A minibinder against a thioesterase domain-containing protein

Target, a thioesterase domain-containing protein from the Bacteroidota/Chlorobiota group: MEEFVKKIFIEVVEQKIPMAKFIGVKVLEIEEGFVKLLFPYREEFIGDPRSKRLHGGYTATAVDLAGGVAAMTYMTSQEDDVATIDMRIDYIRPGKAKEIIAEGHVLSKRRRSVVTEMKIYHPNEEDKIIAFGRGVFAIKRKEDECT

Starting design, a minibinder of 63 residues: SEDRRERVERMAEALKEYMEENGINSEEFLELLREALEAIERGDLDRAFEILFDLALKIYFNQ

A model of the two together, with the target as the first chain:
Amino acid sequence: MEEFVKKIFIEVVEQKIPMAKFIGVKVLEIEEGFVKLLFPYREEFIGDPRSKRLHGGYTATAVDLAGGVAAMTYMTSQEDDVATIDMRIDYIRPGKAKEIIAEGHVLSKRRRSVVTEMKIYHPNEEDKIIAFGRGVFAIKRKEDECT
Amino acid sequence: SEDRRERVERMAEALKEYMEENGINSEEFLELLREALEAIERGDLDRAFEILFDLALKIYFNQ
């Protein structure tokens, strides 16, 4: 993926997706059909304050964003829209009270949809998976909506 | 945190440099770049980004 295209997608993720901007998501890597996102820690992301484990809903948000951004790399027009059709999450390990990495990988691409796989882990702990995701994302082409 | 104008300006410069290096000079693409630069100059950063996004994808998929 060309550097000018990466800069555009990084701006979208970090500044134009309101949820991602609110969280403070950073793009660590982006290529065609692949993304690696850094999700910072804040105490509001804890599910149970006594155990200090990340909320399952926060982990699910990371899975959804990683899959959606990976799908976004297949947009052919800025007017295309990416929307979640279906998503499955398997929670493997509790998330600790620190930053997480979310990876999104496109497994199969169609004109109007992509199948993705996602994984969540702490930095330097890639082998200790917090969650796995599988998703289907629509790529809604403006030309299809006008017809 | 970086200034929004500075980020949009860097995107436009990166795109302009790519176009120059690769001989990309169609009237449509040069007009889009000019419109983006004018939007930056007047402070319409949302519009500038929309144009740069559209231009970038057109160049990327036209190769």
């Amino acid at each position: 993926m060309e550097e000018f295209v990466k800069k555009i997608f990084i701006e979208v993720v970090e500044q134009k997706i309101p949820m991602a901007k609110f969280i403070g998501v950073k793009v660590l890597e982006i290529e065609e059909g692949f993304v690696k996102l850094l999700f910072p820690y804040r105490e509001e992301f804890i599910g149970d304050p006594r155990s200090k484990r990340l909320h399952g809903g926060y982990t699910a948000t990371a899975v959804d964003l990683a899959g959606g951004v990976a799908a976004m790399t297949y947009m052919t027009s800025q007017e295309d829209d990416v929307a979640t059709i279906d998503m499955r999450i398997d929670y493997i390990r509790p998330g600790k009270a620190k930053e997480i990495i979310a990876e999104g990988h496109v497994l199969s691409k169609r004109r109007r949809s992509v199948v993705t796989e996602m994984k969540i882990y702490h930095p330097n702990e890639e082998d200790k998976i917090i969650a796995f995701g599988r998703g289907v994302f629509a790529i809604k082409r403006k030309e299809d909506e006008c017809t | 945190s970086e200034d929004r104008r500075e980020r949009v300006e860097r995107m436009a410069e990166a795109l302009k440099e790519y176009m120059e290096e690769n001989g990309i000079n169609s009237e449509e693409f040069l007009e889009l770049l000019r419109e983006a630069l004018e939007a930056i100059e007047r402070g319409d950063l949302d519009r500038a980004f929309e144009i740069l996004f559209d231009l970038a994808l057109k160049i990327y998929f036209n190769q």

The site centres on a helix near the target's N terminus, where the nonpolar Phe4, Val5, Ile8, Phe9 and Val12 lie alongside the charged or polar Lys7, Glu11, Gln15 and Lys16. It also takes in a target loop that includes Met75, Thr76, Ser77 and Gln78. Helix 1 of the starting binder lies against the target helix, while helix 3 reaches both helix and loop. All structures and effects on binding described here are computed, and none has been measured.

Round 1. Leucine in place of Phe53, in binder helix 3, ranks far worse than the starting design. The phenylalanine ring spans the site, touching target Ile8, Phe9 and Val12 in the helix and Met75 and Gln78 in the loop. Leucine reaches only Ile8 and Gln78. It is still hydrophobic, but probably too small to fill the space that the broad ring occupies. Phe53 stays.

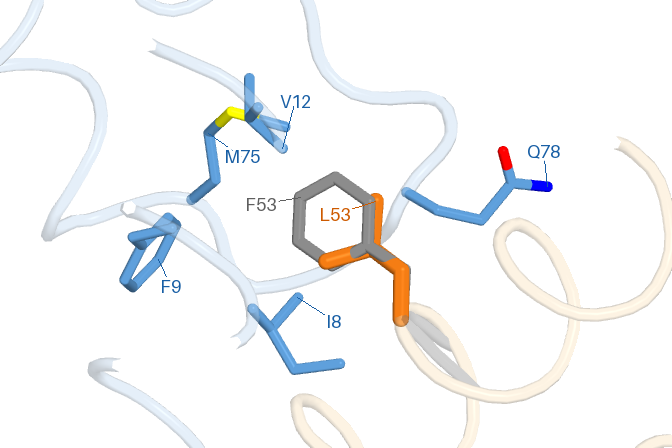
Leucine (new, orange) in place of binder Phe53 (old, gray), with target Ile8, Phe9, Val12, Met75 and Gln78 in blue. In every panel, a dashed line is a polar contact in that particular model; the text goes by what most predictions agree on, which may be fewer bonds.

Round 2. With glutamine in place of Glu13, in binder helix 1, predicted binding is essentially unchanged. Neither side chain makes lasting contact with the target, which likely explains why removing the charge matters so little. The swap is not kept.

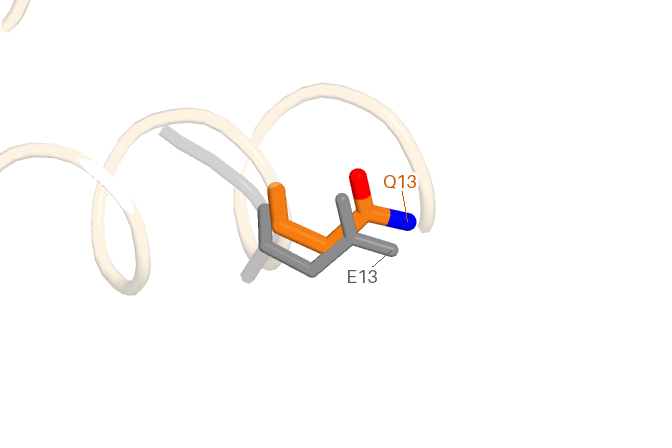
Glutamine in place of binder Glu13, with no target residue near enough to draw.

Round 3. Isoleucine in place of Phe53, isoleucine in place of Leu57 and serine in place of Tyr60, all in binder helix 3, make the design far less likely to bind, by the model. Before the swaps, Phe53 bridges the site, Leu57 rests against target Met75, Thr76 and Ser77, and Tyr60 touches target Val5 and hydrogen-bonds to Glu32. The variant cannot be placed reliably on the target, so its contacts are unknown. Round 1 suggests that losing the Phe53 ring contributes, but the effects cannot be separated. The starting design stands.

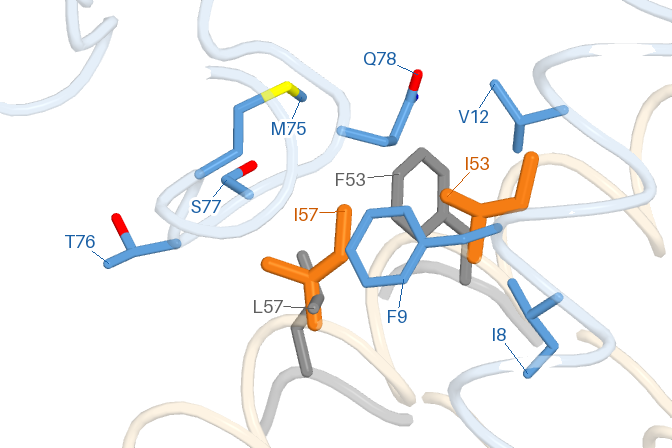
Isoleucines in place of binder Leu57 and Phe53, with target Ile8, Phe9, Val12 and Met75 through Gln78.

Round 4. Valines in place of Ala56, Leu57 and Ile59, again in binder helix 3, are together predicted to be severely damaging. Ala56 and Ile59 originally lie against target Phe4, and Leu57 against the target loop. No dependable arrangement of the complex emerges afterwards. Valine branches next to the backbone and is a relatively poor helix former, so this cluster may strain the helix as well as alter its fit. All three swaps are dropped.

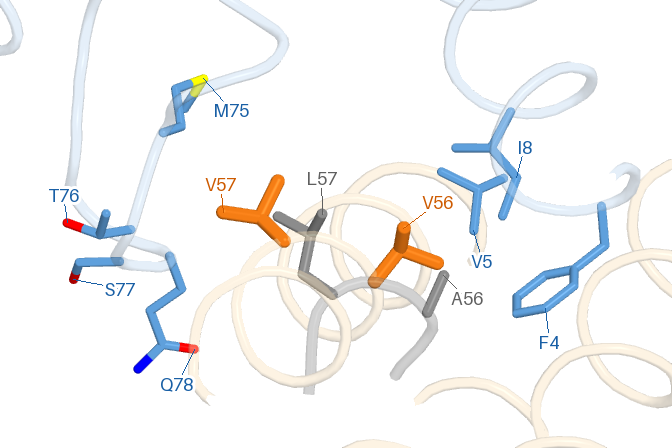
Valines in place of binder Leu57 and Ala56, with target Phe4, Val5, Ile8 and Met75 through Gln78.

Round 5. Tyrosine in place of Arg4, early in binder helix 1, improves predicted binding. Arginine holds its positive charge close to that of target Lys16, whereas tyrosine lies against the lysine and forms a hydrogen bond with it. The gain plausibly comes from relieving the repulsion, from the new contact, or from both. This becomes the best design so far.

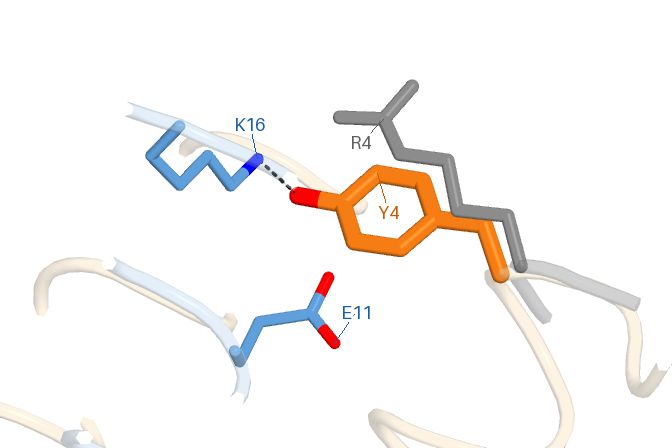
Tyrosine in place of binder Arg4, with target Glu11 and Lys16.

Round 6. Arginine in place of Glu50, in binder helix 3, is predicted to be tolerated, with no clear gain. Both side chains touch target Gln78. That neighbour is uncharged, which may be why a full charge reversal has so little effect. Glu50 is retained.

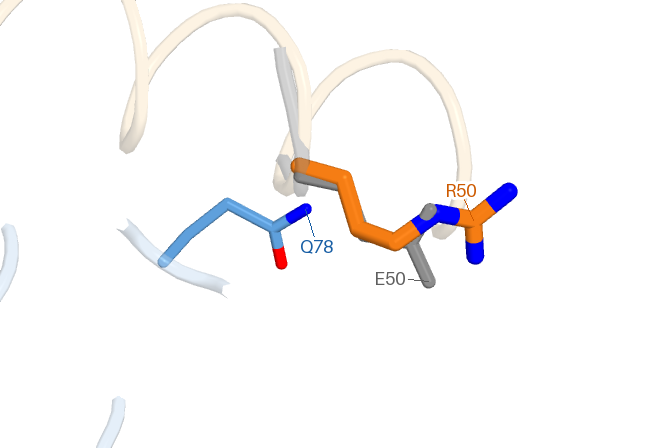
Arginine in place of binder Glu50, with target Gln78.

Round 7. Isoleucine in place of binder Leu57, this time alone, ranks worse than the best design so far. Isoleucine keeps the contacts with target Thr76 and Ser77 but loses Met75. Elsewhere in helix 3, binder Asp54 parts from target Gln78, and binder Ile59 from target Phe4. Leucine and isoleucine are the same size, so the likely cause is shape, with branching nearer the backbone fitting this loop less well. Leu57 stays.

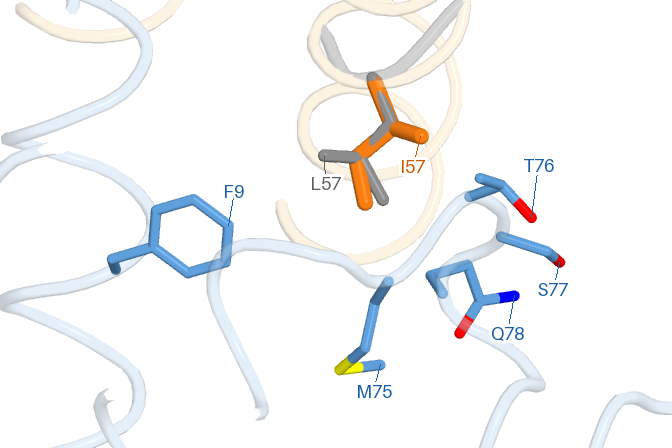
Isoleucine in place of binder Leu57, with target Phe9 and Met75 through Gln78.

Round 8. With leucine in place of Phe49, in binder helix 3, predicted binding is reduced. Leucine still meets target Glu11, Val12 and Lys16, but no longer reaches Ile8. Binder Tyr4 also loses its hold on target Lys16, and binder Arg7 its contact with target Gln15. In return, binder Asp54 gains hydrogen bonds to target Ser77 and the Gln78 backbone, and binder Leu57 reaches target Phe9. These gains apparently fall short of the losses, and the swap is set aside.

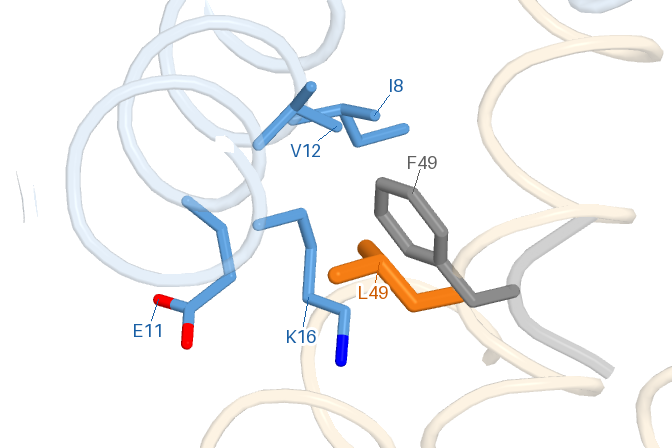
Leucine in place of binder Phe49, with target Ile8, Glu11, Val12 and Lys16.

Round 9. Asparagine in place of Arg7, in binder helix 1, leaves the design much less likely to bind, by the model. Arginine forms a salt bridge with target Glu11 and leans on Gln15, while the short, neutral asparagine offers only a hydrogen bond to Glu11. Binder Met11 and Ala14 also come away from target Lys7, and binder Phe49 from target Ile8. The charge pair may therefore help seat the surrounding interface. Arg7 is retained.

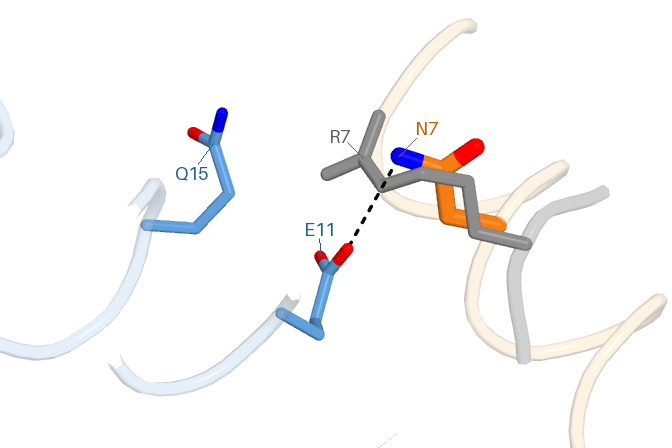
Asparagine in place of binder Arg7, with target Glu11 and Gln15.

Round 10. Glutamate in place of binder Arg7 ranks far worse. A negative charge now faces target Glu11 where the salt bridge was. The same contacts with target Lys7 and Ile8 disappear as in round 9, although binder Leu57 picks up target Phe9. Since neutral and acidic replacements both fare badly, repulsion is unlikely to be the whole explanation, and the long, positive side chain itself seems to matter. The swap is dropped.

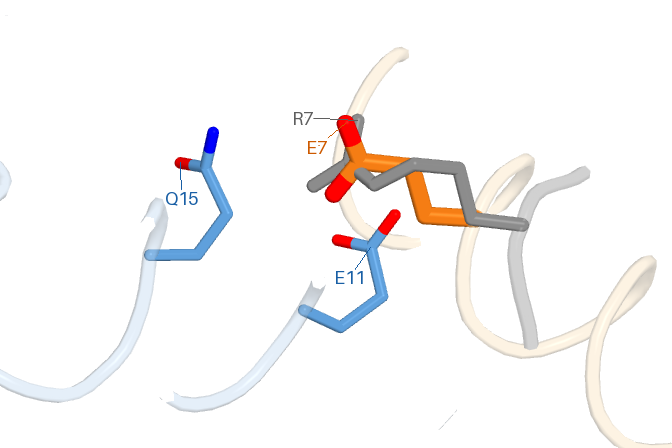
Glutamate in place of binder Arg7, with target Glu11 and Gln15.

Round 11. Arginine in place of Phe61, near the end of binder helix 3, is predicted to be advantageous. In the best design so far, the phenylalanine touches only target Thr76. Arginine forms a salt bridge with target Glu32, hydrogen-bonds to the backbone of Thr73 and Met75, and lies against Tyr74. An acid and nearby backbone carbonyls probably suit a positive hydrogen-bond donor better than a nonpolar ring. Arg61 is carried forward with Tyr4.

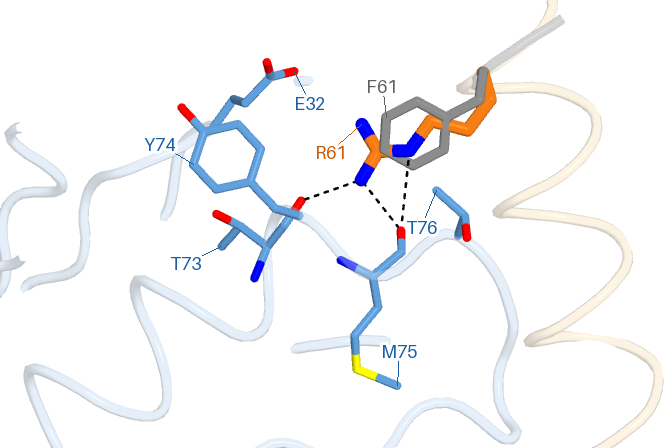
Arginine in place of binder Phe61, with target Glu32 and Thr73 through Thr76.

Round 12. Aspartate in place of Ser26, in a binder loop, ranks about the same. Neither residue engages the target consistently. A hydrogen bond appears between binder Asp54 and the backbone of target Gln78, but brings no evident benefit. Ser26 stays.

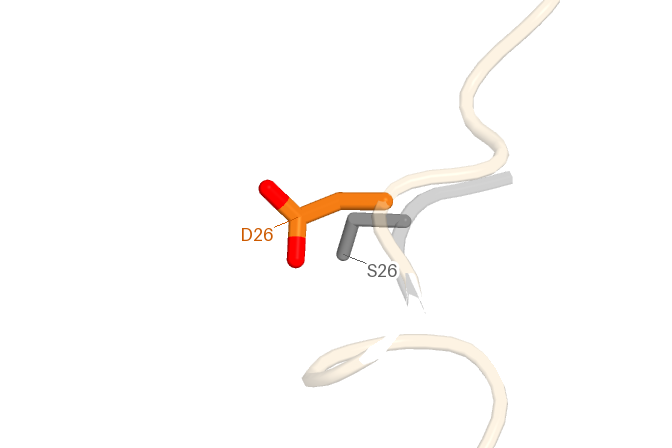
Aspartate in place of binder Ser26, with no target residue near enough to draw.

Round 13. Histidine in place of Met11 in binder helix 1, with leucine in place of Phe49 and glutamate in place of Asp54 in helix 3, improves predicted binding. His11 keeps methionine's contacts with target Ile8 and Glu11, touches Lys7 and adds a hydrogen bond to Glu11. Where Asp54 only touches target Gln78, Glu54 lies along Ser77 and Gln78, hydrogen-bonding to the serine and to the glutamine's backbone. Leu49 again gives up target Ile8. Elsewhere, binder Tyr4 shifts from target Lys16 to Gln15, binder Arg7 leaves Gln15, and binder Leu57 gains target Phe9. Because Leu49 alone ranks worse, the other swaps probably compensate for it, though their shares are unknown. All three enter the best design so far.

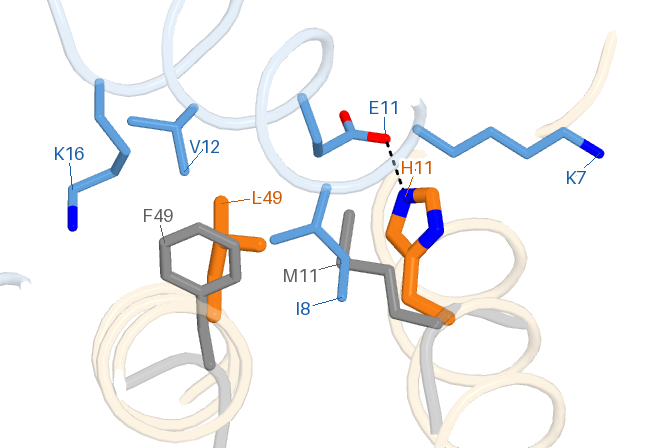
Leucine in place of binder Phe49 and histidine in place of Met11, with target Lys7, Ile8, Glu11, Val12 and Lys16.

Round 14. Lysine in place of Tyr18 in binder helix 1, with leucine in place of Glu54 and tyrosine in place of Leu57 in helix 3, sharply reduces predicted binding. Lys18 stays against target Phe4 and turns the contact with Glu2 into a salt bridge. Leu54 still touches target Ser77 and Gln78, but its side chain cannot hydrogen-bond. Tyr57 keeps target Phe9 and Met75 and bonds to the Met72 backbone, while losing Thr76 and Ser77. A poorer fit along the loop may outweigh the new polar contacts, but no single swap can be blamed. None is kept.

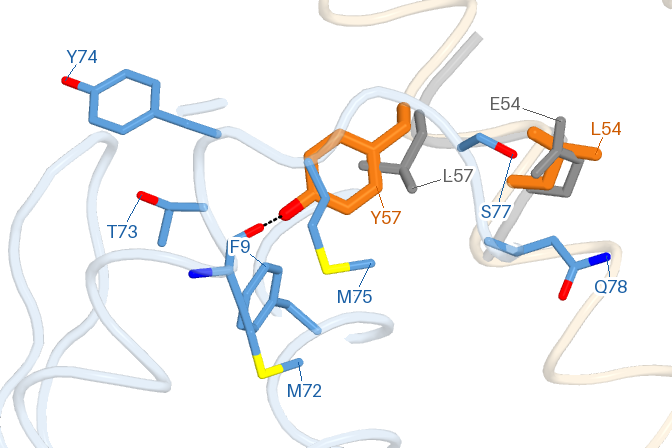
Tyrosine in place of binder Leu57 and leucine in place of Glu54, with target Phe9, Met72 through Met75, Ser77 and Gln78.

Round 15. Phenylalanine in place of Tyr60, in binder helix 3, leaves predicted binding about level. The ring still touches target Met1 and Val5, and rests against Glu32 instead of hydrogen-bonding to it. Binder Tyr4 loses contact with target Gln15. The hydroxyl of Tyr60 thus seems to contribute little, but removing it gains nothing, and the swap is not adopted.

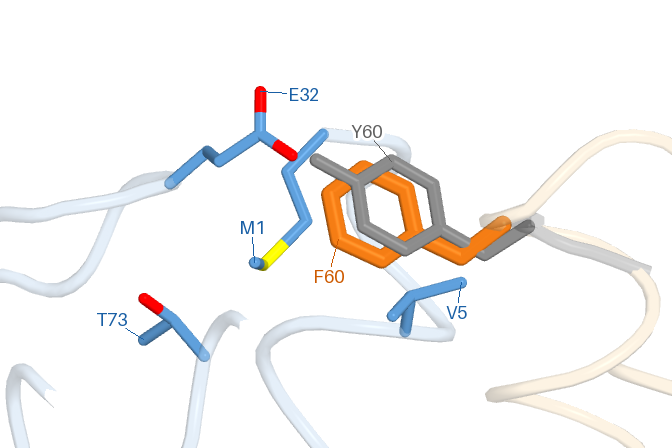
Phenylalanine in place of binder Tyr60, with target Met1, Val5, Glu32 and Thr73.

Round 16. Glutamate in place of Asp3 and valine in place of Leu15 in binder helix 1, with arginine in place of Tyr60 in helix 3, make the design more likely to bind, by the model. Position 3 has no persistent target contact either way, and Val15 meets target Phe4 as leucine does. Arg60 trades target Met1, Val5 and Glu32 for contact with Phe9 and hydrogen bonds to the backbone of Thr73 and Met75. Binder Arg61 gives up those same bonds and its salt bridge to target Glu32, while binder Ile59 gains contact with target Phe4. The largest rearrangement surrounds Arg60, but its contribution is not isolated. All three swaps are carried forward.

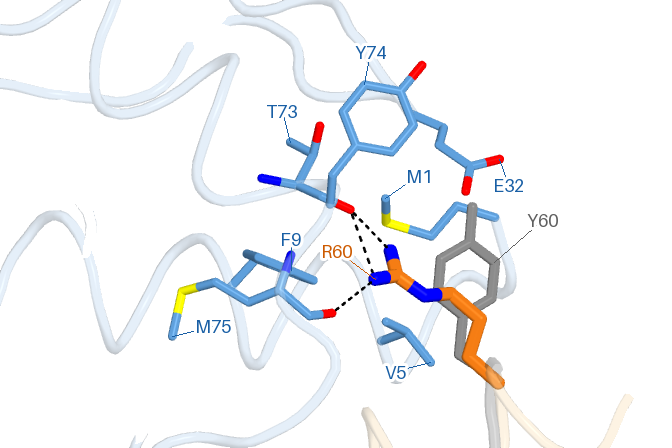
Arginine in place of binder Tyr60, with target Met1, Val5, Phe9, Glu32 and Thr73 through Met75.

Round 17. Lysine in place of Glu21, in binder helix 1, is predicted to be roughly neutral. Neither side chain settles against the target, so the reversed charge presumably has little to act on. Glu21 stays.

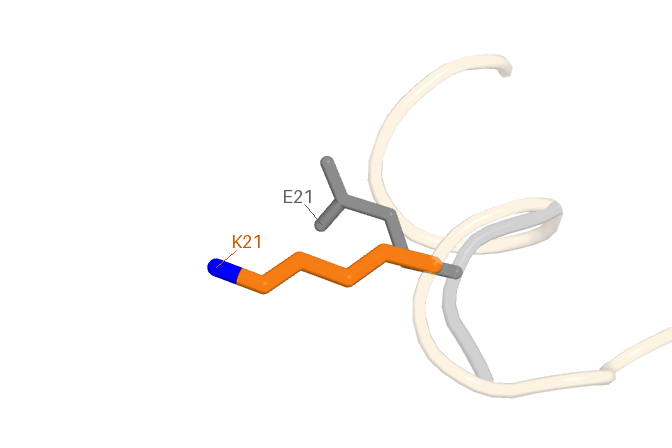
Lysine in place of binder Glu21, with no target residue near enough to draw.

The best design overall comes from round 16. It ranks far better than the start, and its interface is predicted with confidence. Its new residues are Glu3, Tyr4, His11, Val15, Leu49, Glu54, Arg60 and Arg61.

Final design: SEEYRERVERHAEAVKEYMEENGINSEEFLELLREALEAIERGDLDRALEILFELALKIRRNQ

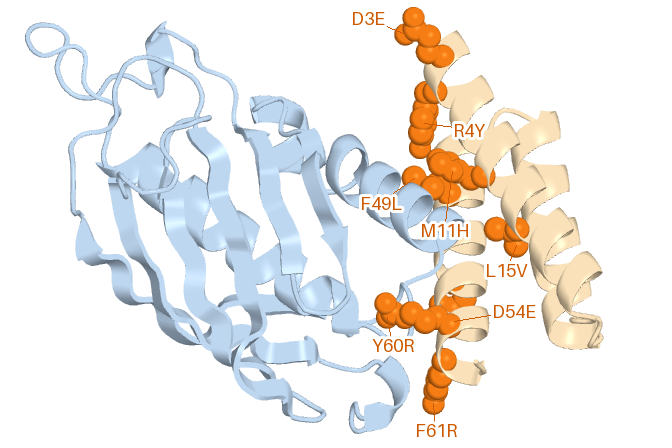
The whole final complex, with the target pale blue, the binder pale orange and side chains that differ from the start as orange spheres.

Against this target, the predictions favor a closely fitted hydrophobic centre on binder helix 3. Phenylalanine at position 53 spans the target's helix and loop, and leucine at 57 fits between target Phe9 and the loop. Binder Val15, Tyr18, Ala56 and Ile59 cover the patch formed by target Phe4 and Val5. At binder position 49, phenylalanine is preferred in the direct comparison, and leucine is supported only in company with His11 and Glu54.

Around that centre, the predictions favor matched polar partners. Arginine at binder position 7, paired with target Glu11, has the clearest support. Tyrosine is preferred to arginine at binder position 4, and binder Asp46 pairs with target Lys16, though it is never varied. An arginine near the end of helix 3 can hydrogen-bond to the backbone of target Thr73 and Met75, a role tested alone at position 61 and filled by position 60 in the final design. Binder His11 and Glu54 supply hydrogen bonds to target Glu11 and the loop respectively, with evidence only from a combined swap.

The predictions argue against shrinking binder Phe53, moving the branch point of Leu57, crowding valines into helix 3, making position 7 neutral or acidic, and setting a positive charge beside target Lys16. The charge changes tried at binder positions 13, 21, 26 and 50 make little predicted difference.